Substitutions in an antibody Fv against a Leptospira LigB-like protein

The target was the LigB-like protein of Leptospira interrogans, possibly a single domain of it: MPAALVSISVSPTNSTVAKGLQENFKATGIFTDNSNSDITDQVTWDSSNTDILSISNASDSHGLASTLNQGNVKVTASIGGIQGSTDFKVTQALEHHHHHH

The starting Fv, with VH and VL each numbered sequentially: VH: EVKLVESGGGLVQPGGSLKLSCATSGFPVNLHNMYWVRQNSEKRLEWVAFIGAGDDKIFYADIVKGRFTISRDNAKNTLYLQMSRLKSEDTAMYYCTRGLLYLNSRGKLSMITDDWGQGTLVTVSA VL: DIQMTQTTSSLSASLGDRVTISCRASQDIGNNLNWYQQKPDGTVKLLIFYASDLHSGVPSRFSGSGSGTDYSLTISNLEQEDIATYFCQQQLDYPPTFGGGTKLEIL

Co-folded model of the target and the binder:
Amino acid sequence: MPAALVSISVSPTNSTVAKGLQENFKATGIFTDNSNSDITDQVTWDSSNTDILSISNASDSHGLASTLNQGNVKVTASIGGIQGSTDFKVTQALEHHHHHH
Amino acid sequence: EVKLVESGGGLVQPGGSLKLSCATSGFPVNLHNMYWVRQNSEKRLEWVAFIGAGDDKIFYADIVKGRFTISRDNAKNTLYLQMSRLKSEDTAMYYCTRGLLYLNSRGKLSMITDDWGQGTLVTVSA
Amino acid sequence: DIQMTQTTSSLSASLGDRVTISCRASQDIGNNLNWYQQKPDGTVKLLIFYASDLHSGVPSRFSGSGSGTDYSLTISNLEQEDIATYFCQQQLDYPPTFGGGTKLEIL
Repeated sequence: MPAALVSISVSPTNSTVAKGLQENFKATGIFTDNSNSDITDQVTWDSSNTDILSISNASDSHGLASTLNQGNVKVTASIGGIQGSTDFKVTQALEHHHHHH
Repeated sequence: EVKLVESGGGLVQPGGSLKLSCATSGFPVNLHNMYWVRQNSEKRLEWVAFIGAGDDKIFYADIVKGRFTISRDNAKNTLYLQMSRLKSEDTAMYYCTRGLLYLNSRGKLSMITDDWGQGTLVTVSA
Repeated sequence: DIQMTQTTSSLSASLGDRVTISCRASQDIGNNLNWYQQKPDGTVKLLIFYASDLHSGVPSRFSGSGSGTDYSLTISNLEQEDIATYFCQQQLDYPPTFGGGTKLEIL
């Protein structure tokens, strides 16, 4: 049977990451036969606020997000008018005053 | 069970307006990519407009931008094309089509235009 | 825009023949190439997608081949029902553009 894309699941869901760290988002396609496929490299990634979070559509780094400022954003993966999304939070940068050489 | 039926074509003078309808059944129109494609008297096929699943993306061919509007009514399961400022070069058979994303043999998504209506004829003539 | 060219506009063949219809893209389209059949009554059906993948319910006498800019549709064991016009279409980039069509007639 032909399998057509029905929906996209974005993971991790509702994640929180400290400013200056990265997150790898994954897009999973869900099809008419209830199968799944990793489509991370085929979707277009979008951030609702690129001042808070940027997300890559470059060929070697689809779904790689860089945290830039504290705040909340929505991360969306889309292809051909079908999309999935998750909320994401950037918190203050981690600080280590205990670094010794 | 998938069915698309276009209507609303007819004879209109240059500068006139028409609203085309595409009644769909067998699938929810708001959950699928939908296109208008036209075929002129020389049998050339030309993409006209696109509306994505949900209201995420709308695209138009350059030659119709600002004159045509694609929309849909999810309660009626119907796709529309509002045409205004019609020109003689808009004369064509207008098809509505459903687009799908299929997994190809390489595990990648391919966009296809799977289902086509029978078309509705628009003639723009003085 | 990506131009799609079908240099043969009309083709005649006999029942049982093997015919090949060509399509050329103005740039590499990475196998993002579909083939459609339009019957004389205007009905349009998808035959092949992704250059060589057979759509569900399409007879196996239809096959697609090619890569880059050059693509072909082959019909083996030609049948009366294959009287139609055949269009290629690229789906790499907007706008999705069509070739000019190749009309197949059975002698």

All structures and binding effects here were inferred by computation, and none was observed experimentally.

Round 1 put methionine in place of VL Ser56, which only grazed target Pro2. Per the model, this probably did not alter affinity, so the parent sequence stayed. Methionine lay against target Met1 and Pro2, but a chain end is often mobile, and covering it may be worth little.

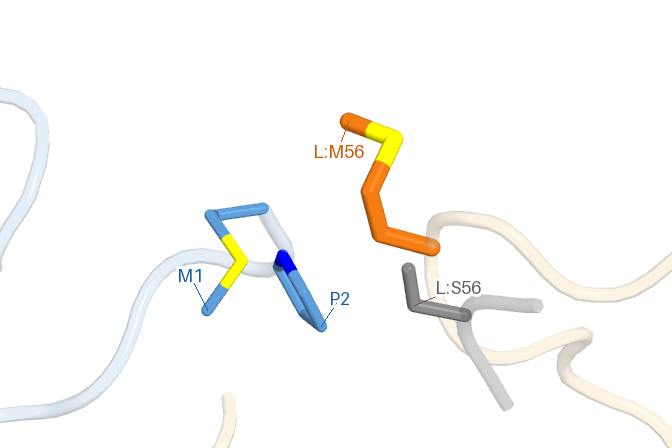
Methionine in place of VL Ser56 near target Met1 and Pro2, with the old side chain gray, the new one orange and target residues blue. Dashes in these pictures mark polar contacts in a single prediction; some don't hold up in repeat predictions, and the text doesn't count them.

Round 2 tried arginine in place of VH Tyr102, a CDR-H3 residue resting on target Pro2 and Ala4. Predicted affinity trailed the parent's, and tyrosine stayed. Arginine kept only the Pro2 contact, and VH Leu103 lost its backbone hydrogen bond with target Ala3. A flat ring probably suited these small nonpolar residues better than a flexible, charged chain.

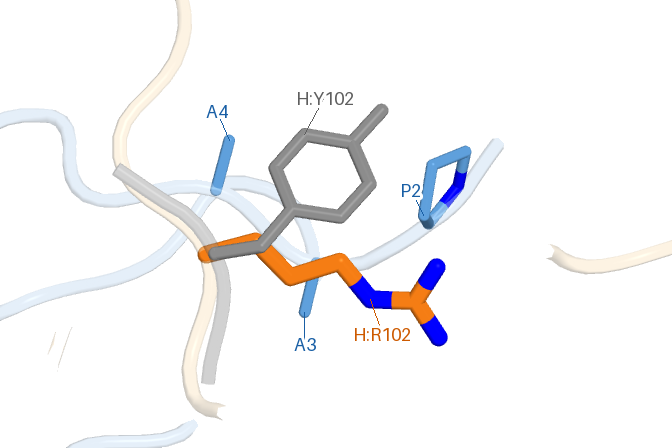
Arginine in place of VH Tyr102, with target Pro2, Ala3 and Ala4.

Round 3 used arginine in place of VH Lys108, which leaned on target Gln42. The model suggested this variant might well bind more tightly, and it became the parent sequence. Arginine kept that contact and added a salt bridge with target Asp41. Both residues are positive, so the gain likely came from arginine's longer reach and its guanidinium group, which pairs well with a carboxylate.

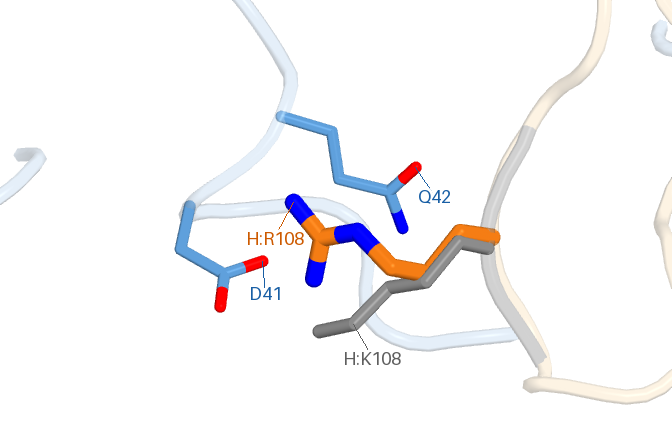
Arginine in place of VH Lys108, with target Asp41 and Gln42.

Round 4 combined isoleucine in place of VH Gly107 with phenylalanine in place of VH Leu109. Both old residues hydrogen-bonded to target Gln42 through their backbones, and the leucine also sat among target Leu5, Phe31, Ile39 and Ile79. The modelled grip was far looser, and the pair was dropped. No reliable binding pose emerged. The ring may have overfilled that hydrophobic patch, or the loop may have needed glycine's flexibility.

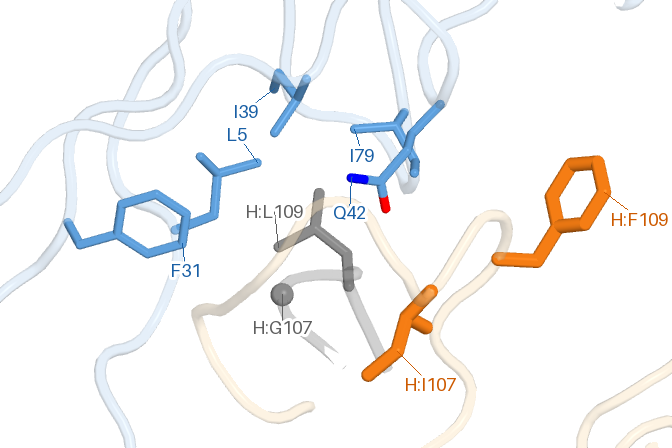
Isoleucine in place of VH Gly107 and phenylalanine in place of VH Leu109, overlaid on the parent's pose, with target Leu5, Phe31, Ile39, Gln42 and Ile79.

Round 5 paired isoleucine in place of VH Leu103 with aspartate in place of VH Gly107. The leucine touched target Phe31 and shared a backbone hydrogen bond with target Ala3, while the glycine bonded to target Gln42. Against the parent, predicted binding was weaker, so neither was kept. Isoleucine still met Phe31, but both hydrogen bonds disappeared. Branching near the backbone or losing glycine could each have distorted the loop.

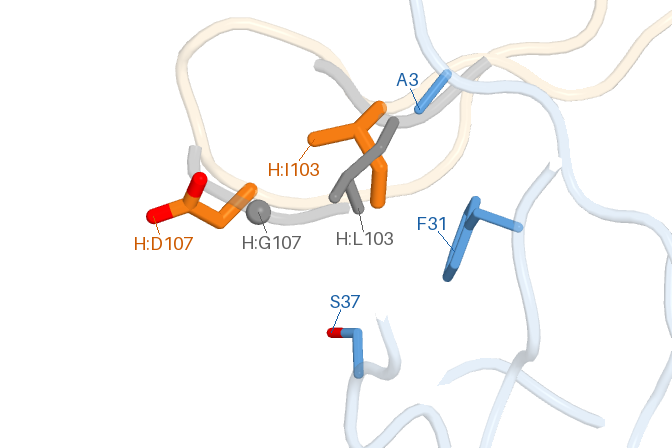
Isoleucine in place of VH Leu103 and aspartate in place of VH Gly107, with target Ala3, Phe31 and Ser37.

Round 6 placed tryptophan in place of VH Asn33, the CDR-H1 residue hydrogen-bonded to the backbone of target Gly80. The computed binding verdict was steady, and asparagine stayed. Tryptophan merely brushed Gly80, and VH Leu101 lost contact with it, suggesting that those interactions had contributed little.

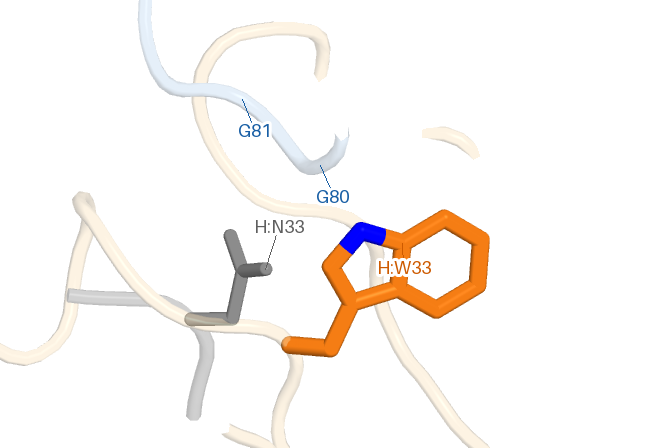
Tryptophan in place of VH Asn33, with target Gly80 and Gly81.

Round 7 tested valine in place of VL Leu54, a CDR-L2 residue with no lasting target contact. The model indicated that affinity was probably unaltered, and the parent stood. Valine did not engage the target either, which likely explained the result.

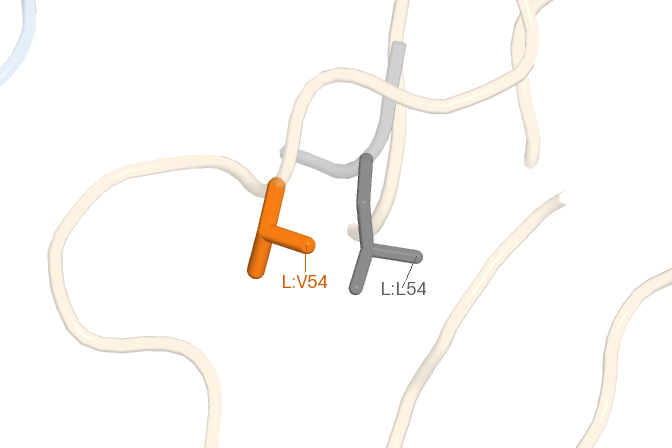
Valine in place of VL Leu54, with no target residue close enough to draw.

Round 8 tried glutamine in place of VH Leu103, the partner of target Ala3 and Phe31. Predicted affinity about equalled the parent's, and leucine stayed. Glutamine preserved both interactions and added a hydrogen bond to target Ser37. That bond may only have repaid the cost of pulling a polar group out of water.

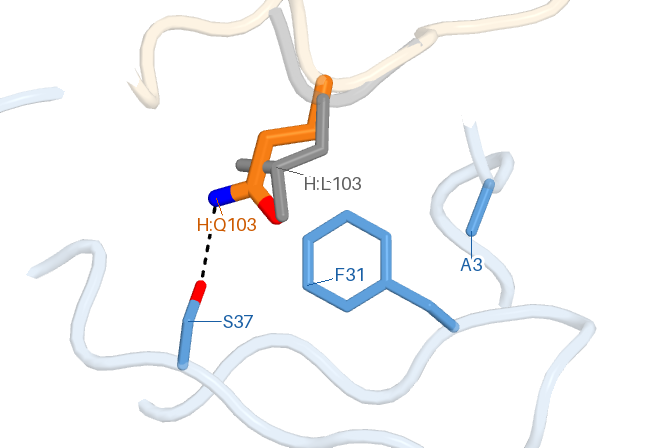
Glutamine in place of VH Leu103, with target Ala3, Phe31 and Ser37.

Round 9 put arginine in place of VH Ala53, which touched target Gly81 from CDR-H2. By prediction, the variant might well bind as tightly as the parent, and it was not adopted. Arginine contacted target Gly81 and Ile82 and hydrogen-bonded to the backbone of target Val6, while VH Gly107 lost its bond to target Gln42. Gains and losses may have cancelled.

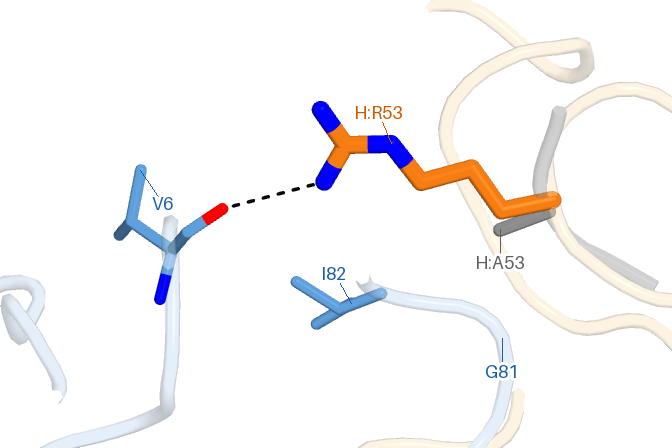
Arginine in place of VH Ala53, with target Val6, Gly81 and Ile82.

Round 10 combined isoleucine in place of VH Leu101 with phenylalanine in place of VH Leu109. Leu101 paired its backbone with target Leu5 and touched target Leu5, Ile79 and Gly80, while Leu109 occupied the adjoining hydrophobic patch. The computed grip was much looser, and both were discarded. Again the model found no dependable pose. Phenylalanine, shared with round 4, was the natural suspect, although it was never tested alone.

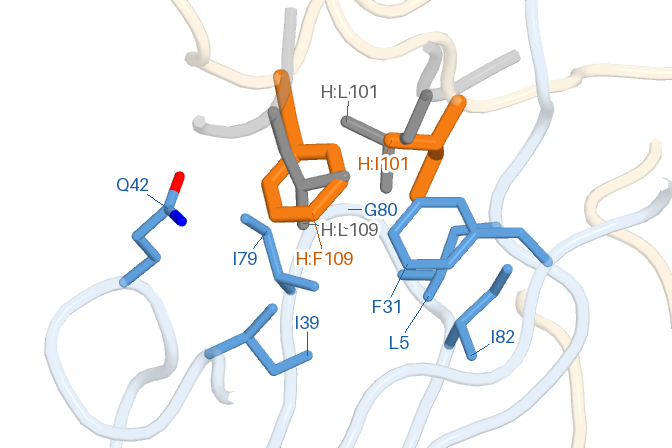
Isoleucine in place of VH Leu101 and phenylalanine in place of VH Leu109, with target residues including Leu5, Phe31, Ile39 and Ile79.

Round 11 used aspartate in place of VH Ser105, a CDR-H3 residue without a consistent target contact. Predicted binding was equivalent to the parent's, and serine stayed. Aspartate also made no regular contact, so it probably faced solvent. A new contact between VH Met111 and target Gly80 brought no evident benefit.

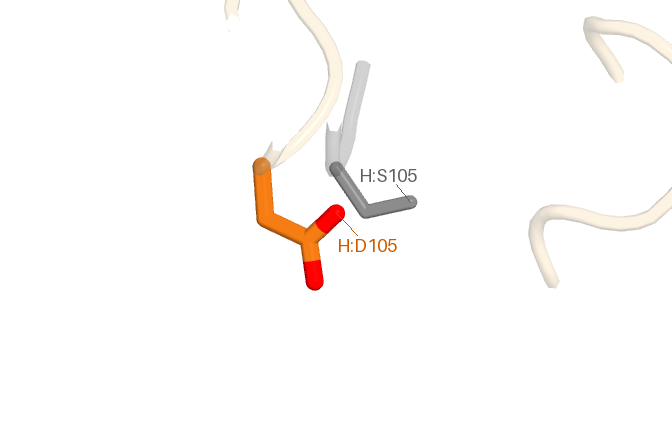
Aspartate in place of VH Ser105, with no target residue within drawing range.

Round 12 brought tyrosine in place of VH Ala53, which touched target Gly81, and glutamine in place of VH Leu101, which touched target Leu5, Ile79 and Gly80. The modelled verdict was that binding worsened, so the parent stayed. Tyrosine met target Gly81 and Gln83. Glutamine kept the backbone bond with Leu5 but stopped packing against Leu5 and Ile79, and VH Gly107 lost its hydrogen bond. Losing hydrophobic contact was a plausible cause, though tyrosine could also have contributed.

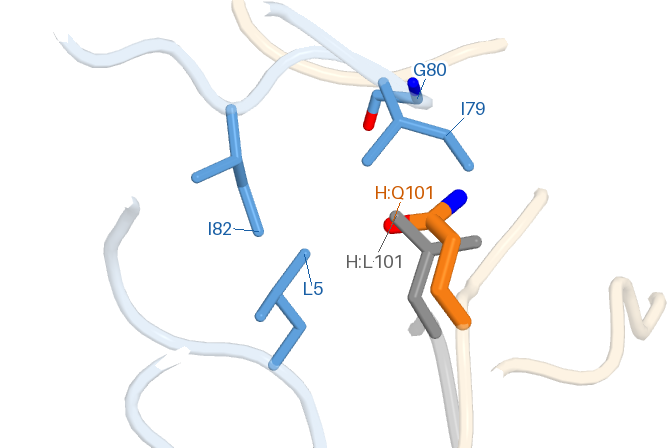
Glutamine in place of VH Leu101, with target Leu5, Ile79, Gly80 and Ile82.

Round 13 tested tyrosine in place of VH Leu103, beside target Ala3 and Phe31. Per the model, this probably lowered affinity, and leucine stayed. Like glutamine, tyrosine touched Phe31 and bonded to target Ser37, but it lost the backbone bond with Ala3. Other contacts shifted too, including VH Leu109 leaving target Leu5. The ring likely displaced the loop. Across the variants at this position, predicted binding held only when the Ala3 bond survived.

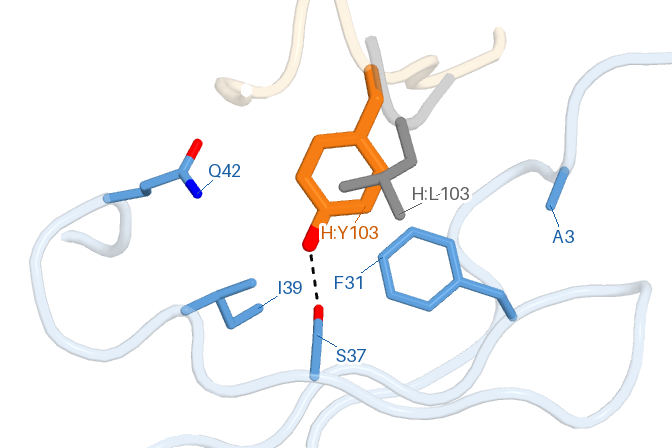
Tyrosine in place of VH Leu103, with target Ala3, Phe31, Ser37, Ile39 and Gln42.

Round 14 paired methionine in place of VH Asn33 with leucine in place of VH Ala53, whose contacts were target Gly80 and Gly81 respectively. Computed affinity roughly matched the parent's, and neither was kept. Methionine covered both glycines, while leucine formed a backbone bond with Gly81 and reached target Ile82. The hydrogen bonds from Asn33 and VH Gly107 were lost, as was the VH Leu101 contact with Gly80, perhaps making an even trade.

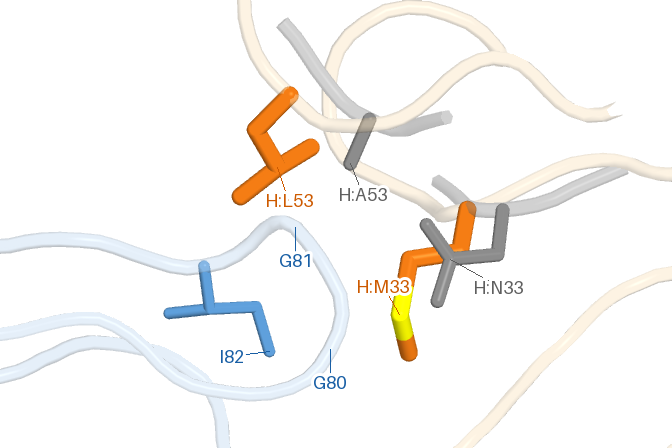
Methionine in place of VH Asn33 and leucine in place of VH Ala53, with target Gly80, Gly81 and Ile82.

Round 15 revisited arginine in place of VH Tyr102, over target Pro2 and Ala4, now with VH Arg108 present. The prediction was that it might well bind less tightly, and tyrosine stayed. As in round 2, the Ala4 contact and the neighboring bond to target Ala3 vanished, supporting the idea that the ring held this stretch in position.

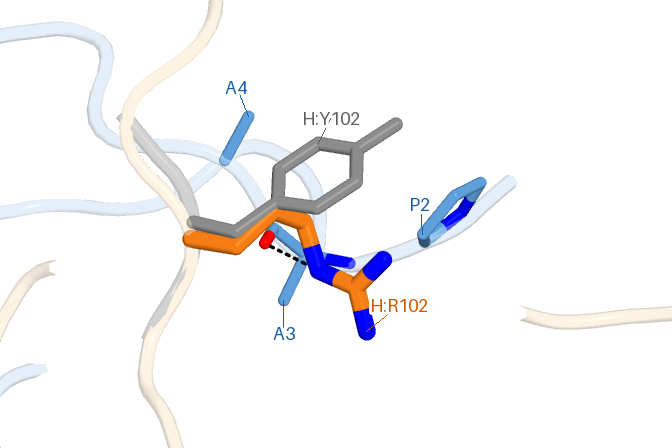
Arginine in place of VH Tyr102, beside target Pro2, Ala3 and Ala4.

Round 16 put aspartate in place of VH Asn33, which bonded to the backbone of target Gly80. The modelled grip was tighter, and this became the parent sequence. Aspartate bonded to the backbone of target Gly81 instead. VH Lys57 gained hydrogen bonds to target Ser78 and the Gly80 backbone, and VH Asp56 met target Gln83, while VH Ala53, Leu101 and Gly107 each lost a contact. Glycines leave their backbone accessible, and the carboxylate may have both accepted a bond there and helped position Lys57, which the neutral residues had not done.

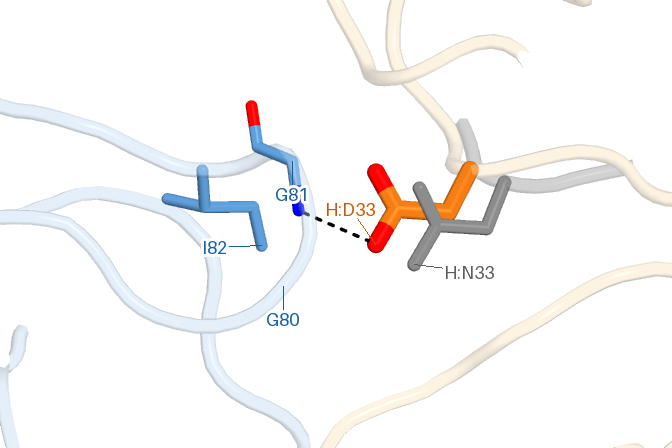
Aspartate in place of VH Asn33, with target Gly80, Gly81 and Ile82.

Round 17 combined tyrosine in place of VH Leu101, which lay on target Leu5 and Ile79, with aspartate in place of VL His55, which lay on target Pro2. Against the parent, predicted binding was stronger, and both were carried forward. Tyrosine kept the leucine's contacts, including the backbone bond with Leu5, and extended to target Ile82. Aspartate scarcely reached Pro2. Among other shifts, VH Ala53 regained target Gly81. Wider hydrophobic coverage by the ring was a plausible reason, but neither substitution was tested alone.

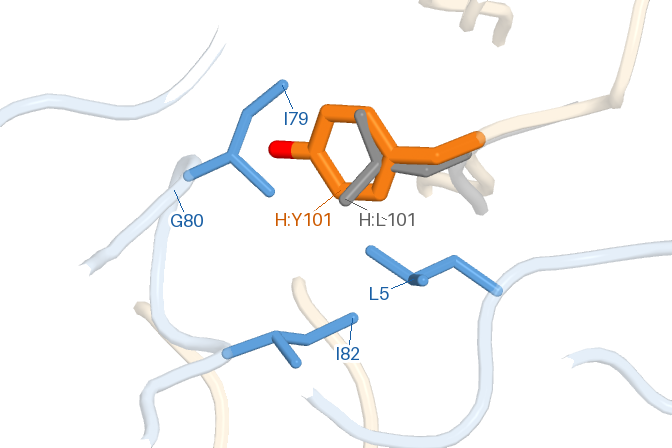
Tyrosine in place of VH Leu101, with target Leu5, Ile79, Gly80 and Ile82.

Round 18 tried tyrosine in place of both VH Phe50 and VH Ala53, which rested on target Gly80 and Gly81 respectively. By the computed verdict, binding worsened, and the parent stayed. Tyr53 still touched Gly81, but Tyr50 hardly reached Gly80, and VH Lys57 lost both hydrogen bonds. Either tyrosine might have disturbed that network. Since arginine and leucine had been tolerated at 53, size alone seemed an unlikely explanation there.

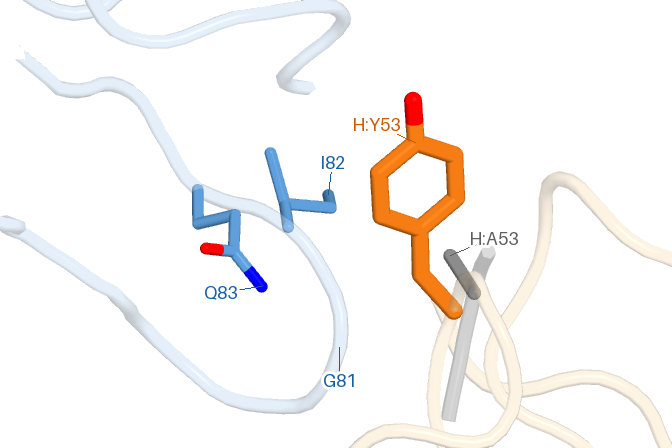
Tyrosine in place of VH Ala53, with target Gly81, Ile82 and Gln83.

The best design came from round 17 and carried VH Asp33, Tyr101 and Arg108 plus VL Asp55. It was predicted to bind far better than the start, with a confidently modelled interface.

Its sequence was: VH: EVKLVESGGGLVQPGGSLKLSCATSGFPVNLHDMYWVRQNSEKRLEWVAFIGAGDDKIFYADIVKGRFTISRDNAKNTLYLQMSRLKSEDTAMYYCTRGLYYLNSRGRLSMITDDWGQGTLVTVSA VL: DIQMTQTTSSLSASLGDRVTISCRASQDIGNNLNWYQQKPDGTVKLLIFYASDLDSGVPSRFSGSGSGTDYSLTISNLEQEDIATYFCQQQLDYPPTFGGGTKLEIL

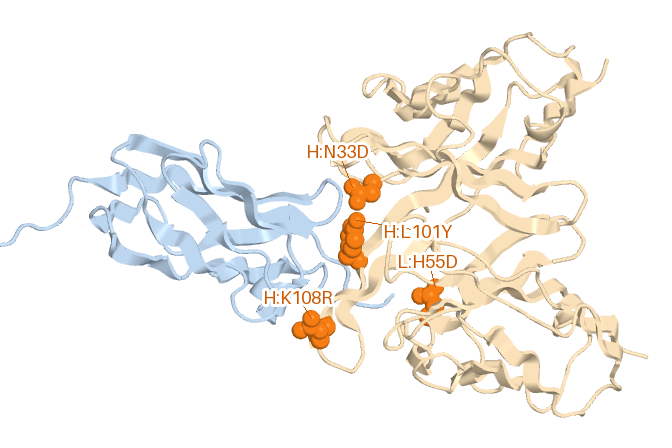
The final complex, with the target pale blue, the binder pale orange and side chains that differ from the start as orange spheres.

The predictions favored a CDR-H3 whose backbone paired with target Leu5 and Ala3 through VH positions 101 and 103. They favored tyrosine at VH 101 over target Leu5, Ile79 and Ile82, tyrosine at VH 102 over target Pro2 and Ala4, and leucine or glutamine at VH 103 against target Phe31. Leucine at VH 109 suited the hydrophobic patch, and arginine at VH 108 suited target Asp41. Around target Ser78, Gly80 and Gly81, the preference was for hydrogen bonding from VH Asp33 and Lys57, with VH Phe50 and Ala53 packed alongside. VL Phe49 and Ser56 met the target's N-terminus, where extra bulk at 56 gained nothing.

The predictions argued against arginine at VH 102, tyrosine at VH 103 and anything else that broke the bond to target Ala3. On evidence from paired substitutions only, they also discouraged phenylalanine at VH 109, replacing VH Gly107, isoleucine at VH 101 or 103, glutamine at VH 101, and tyrosine at VH 50 or 53.